The target is steroid delta-isomerase from Sphingomonas.

Target sequence: MPNPEKMIAAVHAYIAAFDAGDPDAVAALYAENATCEDPIGTPQHHGREAIRAFYTESMKTGAKLKLEGPIRVAGDYAVFPFSVNLHYEGSDKRIDVIDTFKFDDNDHVIEMKAYWGQINMHGF

Starting antibody Fv, numbered sequentially along each chain: VH: EVQLQQSGAELARPGASVKLSCKASGYPFTLHAYQWVKQRPGQGLEWIGAILLGFGIIRYIQNFKGKATLTADKSSSTAYMQLSSLASEDSAVYYCARPKTLNSNTDWIYWGQGTSVTVSS VL: DIVMTQSPASLSMAIGEKVTIRCITSTDVKNGFNWYQQKPGEPPKLLISEASTLFPGVPSRFSSSGYGTDFVFTIENMLSEDVADYYCLQSKSPVRTFGGGTKLEIK

Folding the sequences together gives this model.
Amino acid sequence: MPNPEKMIAAVHAYIAAFDAGDPDAVAALYAENATCEDPIGTPQHHGREAIRAFYTESMKTGAKLKLEGPIRVAGDYAVFPFSVNLHYEGSDKRIDVIDTFKFDDNDHVIEMKAYWGQINMHGF
Amino acid sequence: EVQLQQSGAELARPGASVKLSCKASGYPFTLHAYQWVKQRPGQGLEWIGAILLGFGIIRYIQNFKGKATLTADKSSSTAYMQLSSLASEDSAVYYCARPKTLNSNTDWIYWGQGTSVTVSS
Amino acid sequence: DIVMTQSPASLSMAIGEKVTIRCITSTDVKNGFNWYQQKPGEPPKLLISEASTLFPGVPSRFSSSGYGTDFVFTIENMLSEDVADYYCLQSKSPVRTFGGGTKLEIK
Repeated sequence: MPNPEKMIAAVHAYIAAFDAGDPDAVAALYAENATCEDPIGTPQHHGREAIRAFYTESMKTGAKLKLEGPIRVAGDYAVFPFSVNLHYEGSDKRIDVIDTFKFDDNDHVIEMKAYWGQINMHGF
Repeated sequence: EVQLQQSGAELARPGASVKLSCKASGYPFTLHAYQWVKQRPGQGLEWIGAILLGFGIIRYIQNFKGKATLTADKSSSTAYMQLSSLASEDSAVYYCARPKTLNSNTDWIYWGQGTSVTVSS
Repeated sequence: DIVMTQSPASLSMAIGEKVTIRCITSTDVKNGFNWYQQKPGEPPKLLISEASTLFPGVPSRFSSSGYGTDFVFTIENMLSEDVADYYCLQSKSPVRTFGGGTKLEIK
């Protein structure tokens, strides 16, 4: 069973990695064979290296994450609301997102899903 | 060096559909916005719409809603535009274009060579 | 959609003369405004972005000014290579719109 305190720490590390613009720090949170689906309903990224490449590209936007409410922990899942904040097309943009992180027994993220759609996008 | 290579000329009958392609090279095809622009013979430029790959947003000017459908295939680094229910006024050269930077969709410096579509009755 | 009124539609100028092209927008676009040049058989080429910023490699005889709804594009000392069509584009709205274009010819 994953450790709840480590699960919460991983969420904070994820947010801090965006503040640092550090895709390696995000990739290190994932298991080698993990999946990342962002947003839900789009093709998954399979494996740590594909996931690293995804965050390498997305961080080029300069996006910063802000936790918008308490992190929920239940079983092997952490679920948290946050906002993505970036400057695009000459003005500030915001996306409201909920992530689910599923952890393996080694406290690594094995499955990530990000829930957002066009109604959650502001200023675009 | 960024390059946009467009598909070859199309000859179509009224009522048909065509799917134009715009293949990007020289930079990752994941985050930039890709514009489509129409130009009828001897006439001006007309913005059709854009696909914003990183955000999953597709924009159309009103006149092209229902006429144009924008898609992309990241595995082949290709943006597509399908034109449906073709009519003589759809005969034109169609360009794809991309901005310089990821965070600015205002400076379209990369243009494809254009694809000519001819609709003959 | 933001309506762009570009004038004149055509212009004949002698070499060395000053060329002036104007665009008026139906809505305030602030500095979200670009100018493009297009020569026959070629795709458009960006000259000026953000209303007044010359793109690198564009000759300094090209300039533009304006903010909001009224924009002016200028070529000082026209040269034969400046024969082209010119288009304004507003980039403030998510839905972009071009002006109608100006055909520039040598007198």

All structures and outcomes below are computed predictions, and none has been measured in an experiment.

## Variant 1

Heavy Y27A with heavy L102M gives a worse predicted binder than the starting design, which serves as the first template. In the template, heavy Leu102 rests against target Lys60 and heavy Tyr27 grazes the same lysine. The variant cannot be placed reliably on the target, so its contacts are unknown. Either the missing ring or the more flexible methionine could loosen the fit around the lysine. Neither mutation is kept.

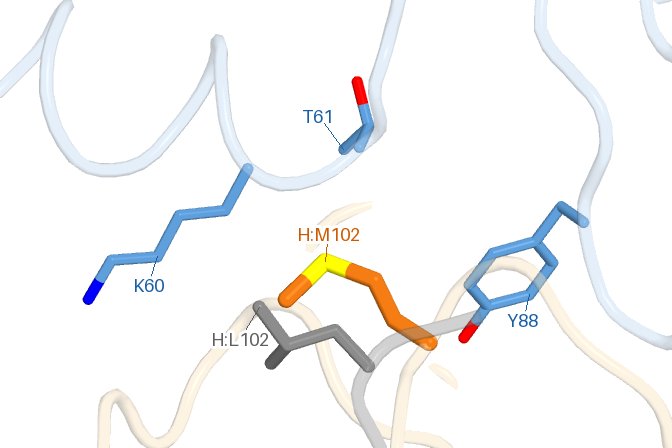
Heavy L102M beside target Lys60, Thr61 and Tyr88, with the old side chain in gray, the new one in orange and target residues in blue. In every panel, a dashed line is a polar contact in that particular model; only those that persist from model to model count as bonds in the text.

## Variant 2

Combining heavy P28N, G56R and L102I strengthens predicted binding. Heavy Arg56 retains the backbone hydrogen bond that glycine makes to target Gln118 and adds packing against target Pro39 and Thr42. Heavy Ile102 lies against target Lys60, as leucine does, and heavy Asn28 brushes that lysine, whereas proline has no steady contact.

The added packing at heavy position 56 is a plausible source of the gain, although no mutation is tested alone. This variant becomes the template.

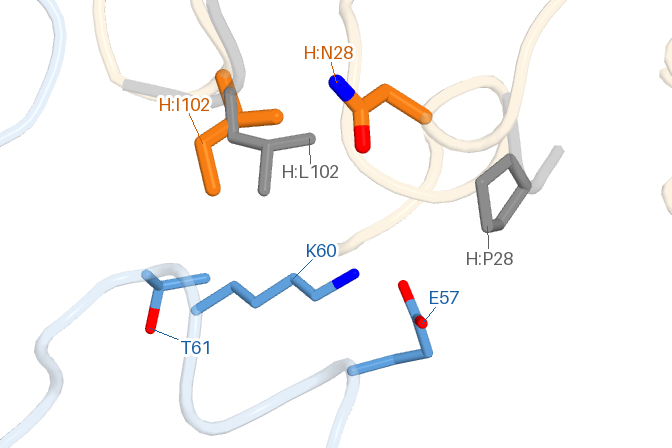
Heavy L102I and P28N with target Glu57, Lys60 and Thr61.

## Variant 3

With heavy G54K, I102L and N103E, the modelled interaction loses much of its strength against the template. No dependable binding arrangement emerges. In the template, heavy Gly54 sits just within reach of target Trp116, and heavy Asn103 hydrogen-bonds to the backbone of target Thr61 and pairs backbone to backbone with target Glu89.

Lysine may not fit where glycine does, and the new glutamate may be repelled by target Glu89. Heavy I102L merely restores the starting residue, making it a less likely cause. The template stands.

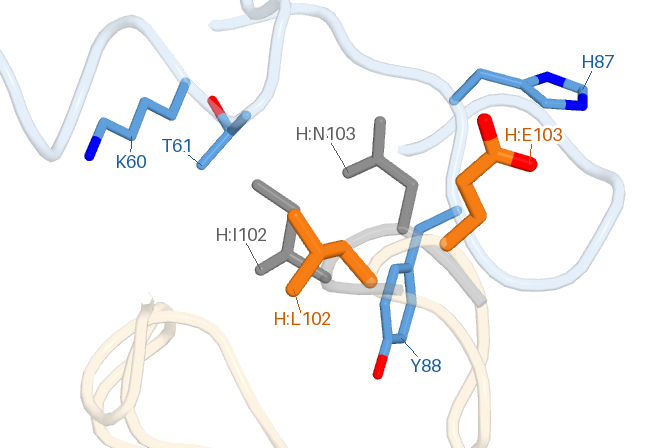
Heavy N103E and I102L with target Lys60, Thr61, His87 and Tyr88.

## Variant 4

The predicted effect of heavy F55L, R56K and T106E is that binding gets much weaker. The template's heavy Phe55 nestles among target Leu86, Tyr88, Ile95, Met121 and Phe124, a hydrophobic patch that leucine may fill less well. Heavy R56K alters the side chain lying on target Pro39 and Thr42, and heavy T106E puts an acid where threonine contacts target Glu89. These remain possible causes only, since the variant has no trustworthy model of its complex. It is discarded.

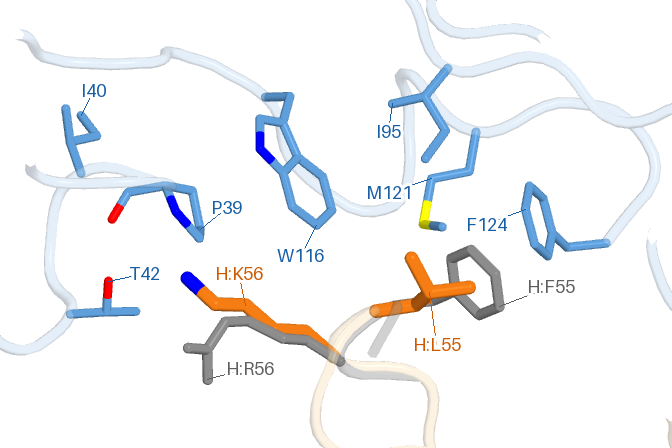
Heavy F55L and R56K, laid onto the template's pose, with target Pro39, Ile40, Thr42, Ile95, Trp116, Met121 and Phe124.

## Variant 5

Incorporating heavy I102W and N103T is expected to boost affinity. Where heavy Ile102 leans on target Lys60, tryptophan hydrogen-bonds to target Glu57 and lies against target Ser58 and Thr61. An indole suits this helical surface because it offers both a broad face and an NH donor.

Heavy Thr103 gives up the asparagine's hydrogen bonds but packs against target Lys60 and Thr61, while heavy Phe55 loses touch with target Ile95. Wider coverage of the helix appears to outweigh these losses. Both mutations enter the template.

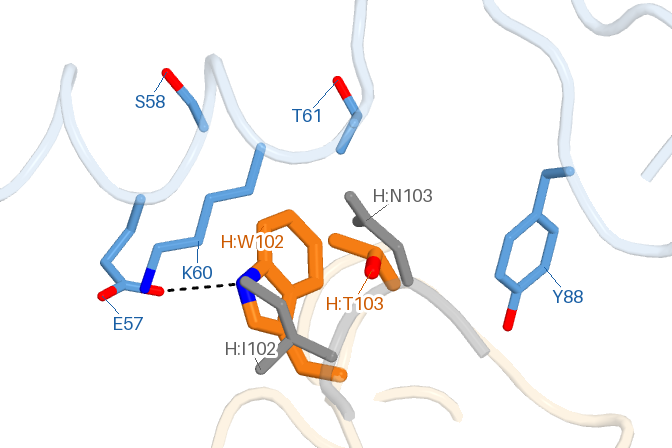
Heavy N103T and I102W, with the old binder laid onto the new pose, beside target Glu57, Ser58, Lys60, Thr61 and Tyr88.

## Variant 6

Heavy F55Y and T103V with light R96H make a far worse predicted binder, with no reliable placement on the target. The template's light Arg96 forms a salt bridge with target Glu89, which a shorter, mostly neutral histidine is unlikely to preserve. Heavy F55Y brings a hydroxyl to the hydrophobic patch, and heavy T103V removes one beside target Lys60 and Thr61. Any of these could contribute, and none is retained.

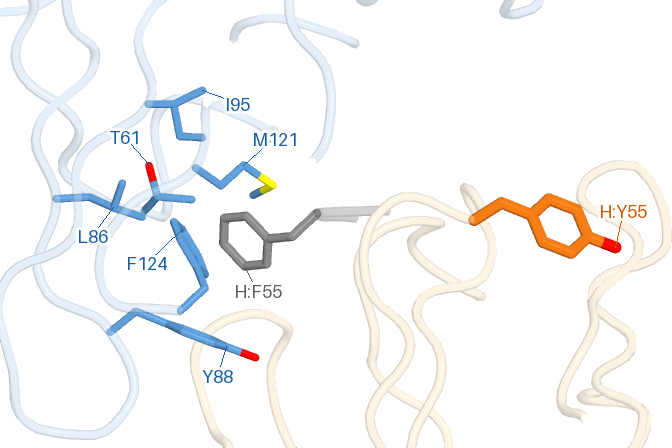
Heavy F55Y, laid onto the template's pose, with target Thr61, Leu86, Tyr88, Ile95, Met121 and Phe124.

## Variant 7

The interaction computed for heavy R59Y with N105S falls far below the strength of the template. Both original residues engage target Glu89, heavy Arg59 through a salt bridge and heavy Asn105 through a hydrogen bond and packing. Tyrosine lacks the charge and serine has less reach, which may explain why the variant settles into no convincing complex. The template is unchanged.

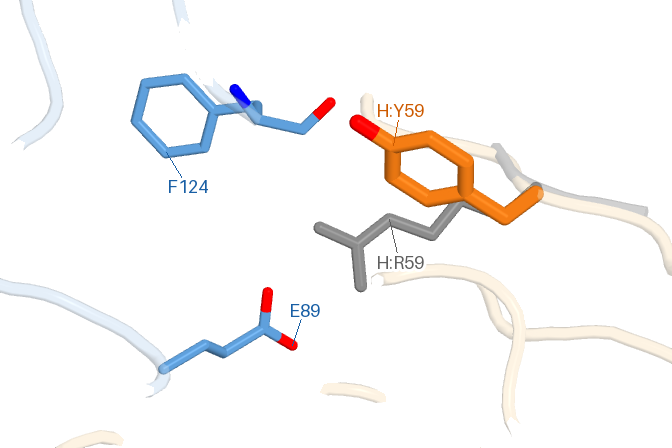
Heavy R59Y, laid onto the template's pose, with target Glu89 and Phe124.

## Variant 8

Combining heavy L52V, R56L and T103I greatly weakens predicted binding. Yet heavy Val52 still meets target Tyr88, and heavy Ile103 still meets target Lys60 and Thr61. Heavy Leu56 keeps target Pro39, loses target Thr42 and shows a backbone hydrogen bond to target Gln118. Such modest differences do not explain so large a drop. The variant is set aside.

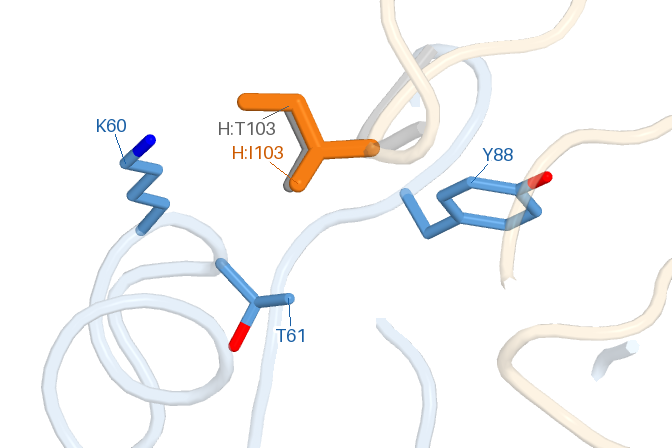
Heavy T103I with target Lys60, Thr61 and Tyr88.

## Variant 9

The expected effect of heavy W102I and I109A is much weaker binding. Heavy Ile102 contacts target Lys60 and Thr61 but lacks the tryptophan's hydrogen bond to target Glu57 and its packing against target Ser58. Heavy Thr103 also loses target Lys60. New contacts from heavy Asn28 to target Glu57 and from heavy Phe55 to target Ile95 evidently do not compensate.

Heavy position 109 has no steady target contact before or after, which points toward the tryptophan, although alanine might disturb the loop indirectly. The template keeps both of its residues.

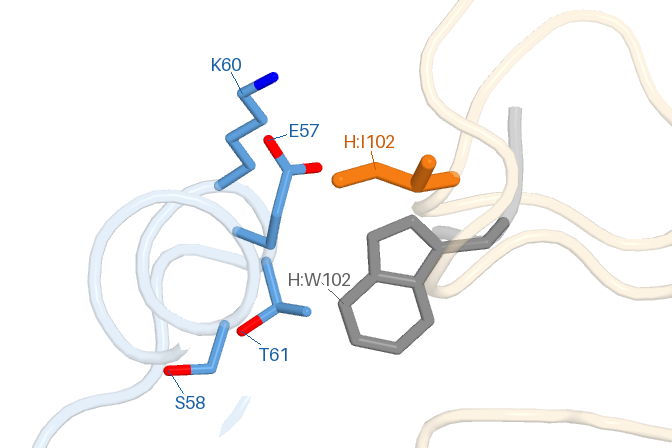
Heavy W102I with target Glu57, Ser58, Lys60 and Thr61.

## Variant 10

Incorporating heavy I57V, T101S and T106K is predicted to reduce affinity. Heavy Ile57 spans target Met121 and Phe124, whereas the shorter valine reaches only the methionine. Heavy Arg56 also slips away from target Thr42.

Heavy Lys106 packs against target Glu89, which the template's threonine only skims, and heavy position 101 makes no lasting contact either way. The lost packing may outweigh any benefit of added positive charge, and the mutations are dropped.

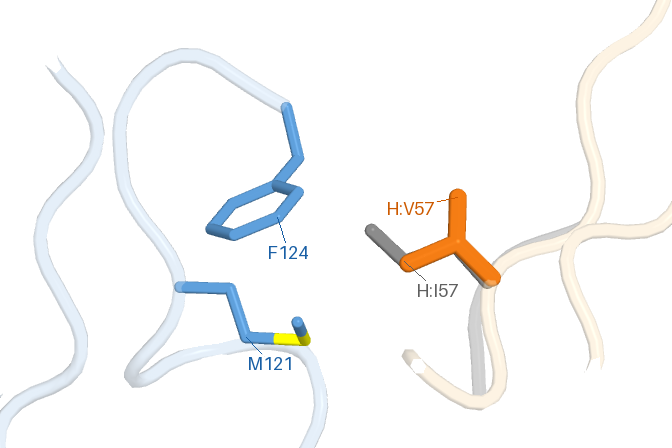
Heavy I57V with target Met121 and Phe124.

## Variant 11

Heavy R59H with N105V yields a much poorer predicted binder, whose position on the target is uncertain. Histidine is a weak substitute for arginine in the salt bridge to target Glu89, and a valine side chain cannot replace asparagine's hydrogen bond. As in variant 7, the result suggests that this carboxylate needs its polar partners, without showing which matters more. The template stays.

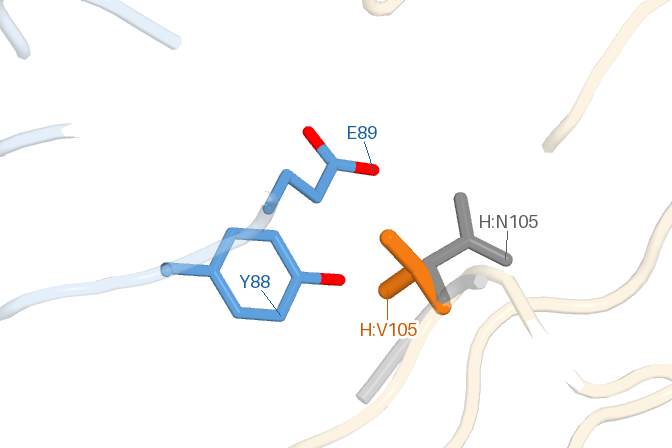
Heavy N105V, laid onto the template's pose, with target Tyr88 and Glu89.

## Variant 12

Together, heavy L31K, R56V and S104L sharply weaken modelled binding. In the template, heavy Leu31 lies against target Glu57, heavy Arg56 covers target Pro39 and Thr42, and heavy Ser104 lightly touches target Tyr88. Lysine near a glutamate looks attractive, but no credible complex forms to support such a pairing. Valine may be too short at heavy position 56, or leucine too bulky at heavy position 104. Nothing is carried forward.

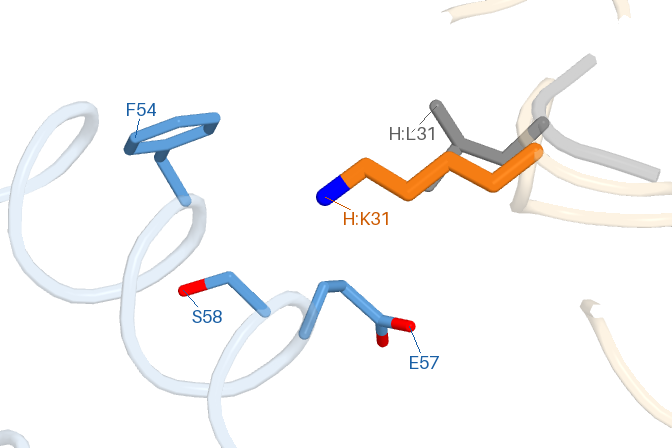
Heavy L31K, laid onto the template's pose, with target Phe54, Glu57 and Ser58.

## Variant 13

With heavy L52F, F55Y and N105S, the predicted interaction loses a great deal of strength against the template. Heavy Leu52 and Phe55 both press on target Tyr88, so enlarging them together may crowd it. Serine may also fall short of the hydrogen bond from heavy Asn105 to target Glu89. The variant's structure on the target is too uncertain to check either idea, and the template remains.

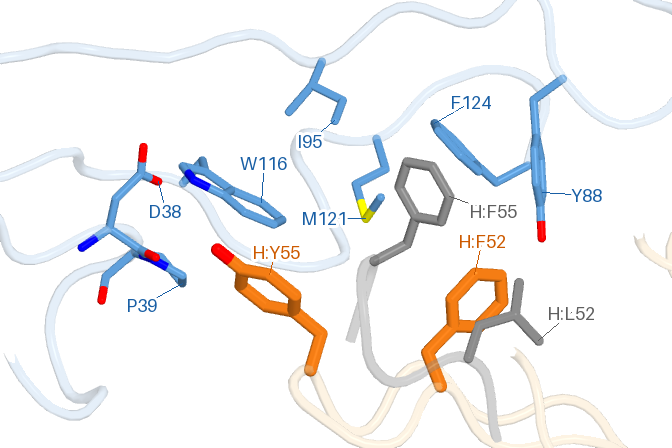
Heavy F55Y and L52F, laid onto the template's pose, with target Asp38, Pro39, Tyr88, Ile95, Trp116, Met121 and Phe124.

## Variant 14

The computed effect of heavy F55V, W102H and N105L is that binding gets far weaker, leaving no well-defined complex. The mutations shrink the side chain in the hydrophobic patch, put a smaller ring against the target helix, and remove an amide that bonds to target Glu89. Disturbing these separate regions at once probably leaves too little to hold the antibody in place. The variant is not adopted.

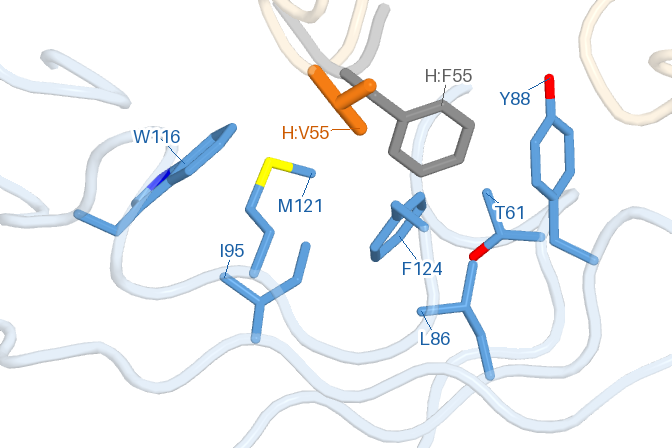
Heavy F55V, laid onto the template's pose, with target Thr61, Leu86, Tyr88, Ile95, Trp116, Met121 and Phe124.

## Variant 15

Incorporating heavy R59F and S104Y with light K92R is expected to reduce affinity greatly, and again the binding geometry is unresolved. Phenylalanine cannot reproduce the salt bridge from heavy Arg59 to target Glu89. Heavy Ser104 and light Lys92 only graze target Tyr88 and Glu89, respectively. The lost bridge is a reasonable suspect, but so is the bulk of the new tyrosine. The template is retained.

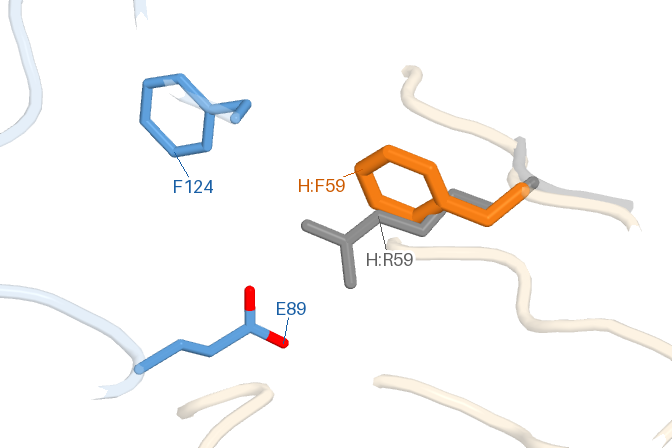
Heavy R59F, laid onto the template's pose, with target Glu89 and Phe124.

## What the target wants

The best design is variant 5, which carries heavy P28N, G56R, L102W and N103T. It is predicted to bind far better than the starting design, with moderate confidence in the modelled interface.

Final sequence: VH: EVQLQQSGAELARPGASVKLSCKASGYNFTLHAYQWVKQRPGQGLEWIGAILLGFRIIRYIQNFKGKATLTADKSSSTAYMQLSSLASEDSAVYYCARPKTWTSNTDWIYWGQGTSVTVSS VL: DIVMTQSPASLSMAIGEKVTIRCITSTDVKNGFNWYQQKPGEPPKLLISEASTLFPGVPSRFSSSGYGTDFVFTIENMLSEDVADYYCLQSKSPVRTFGGGTKLEIK

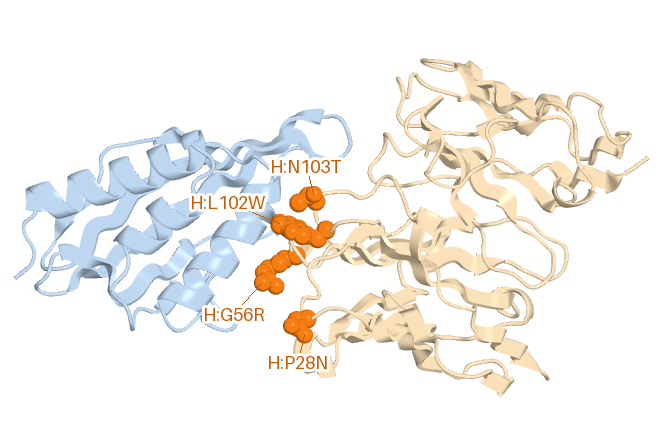
The whole final complex, with the target in pale blue, the binder in pale orange and side chains that differ from the start as orange spheres.

The predictions favor hydrophobic side chains against target Leu86, Tyr88, Met121 and Phe124, supplied by heavy Phe55 with heavy Leu52 and Ile57 alongside. Around target Glu89 they favor positive charge and hydrogen-bond donors, namely heavy Arg59, light Arg96 and heavy Asn105. Along the target helix from Glu57 to Thr61, they favor a large aromatic donor, heavy Trp102, next to the small polar heavy Thr103, with further packing from heavy Leu31. The long heavy Arg56 extends the interface to target Pro39 and Thr42.

They disfavor stripping target Glu89 of its partners, placing acids near it, resizing the hydrophobic residues or shortening heavy positions 56 and 102. Because every variant combines mutations, these preferences are firmer for groups of residues than for any single substitution.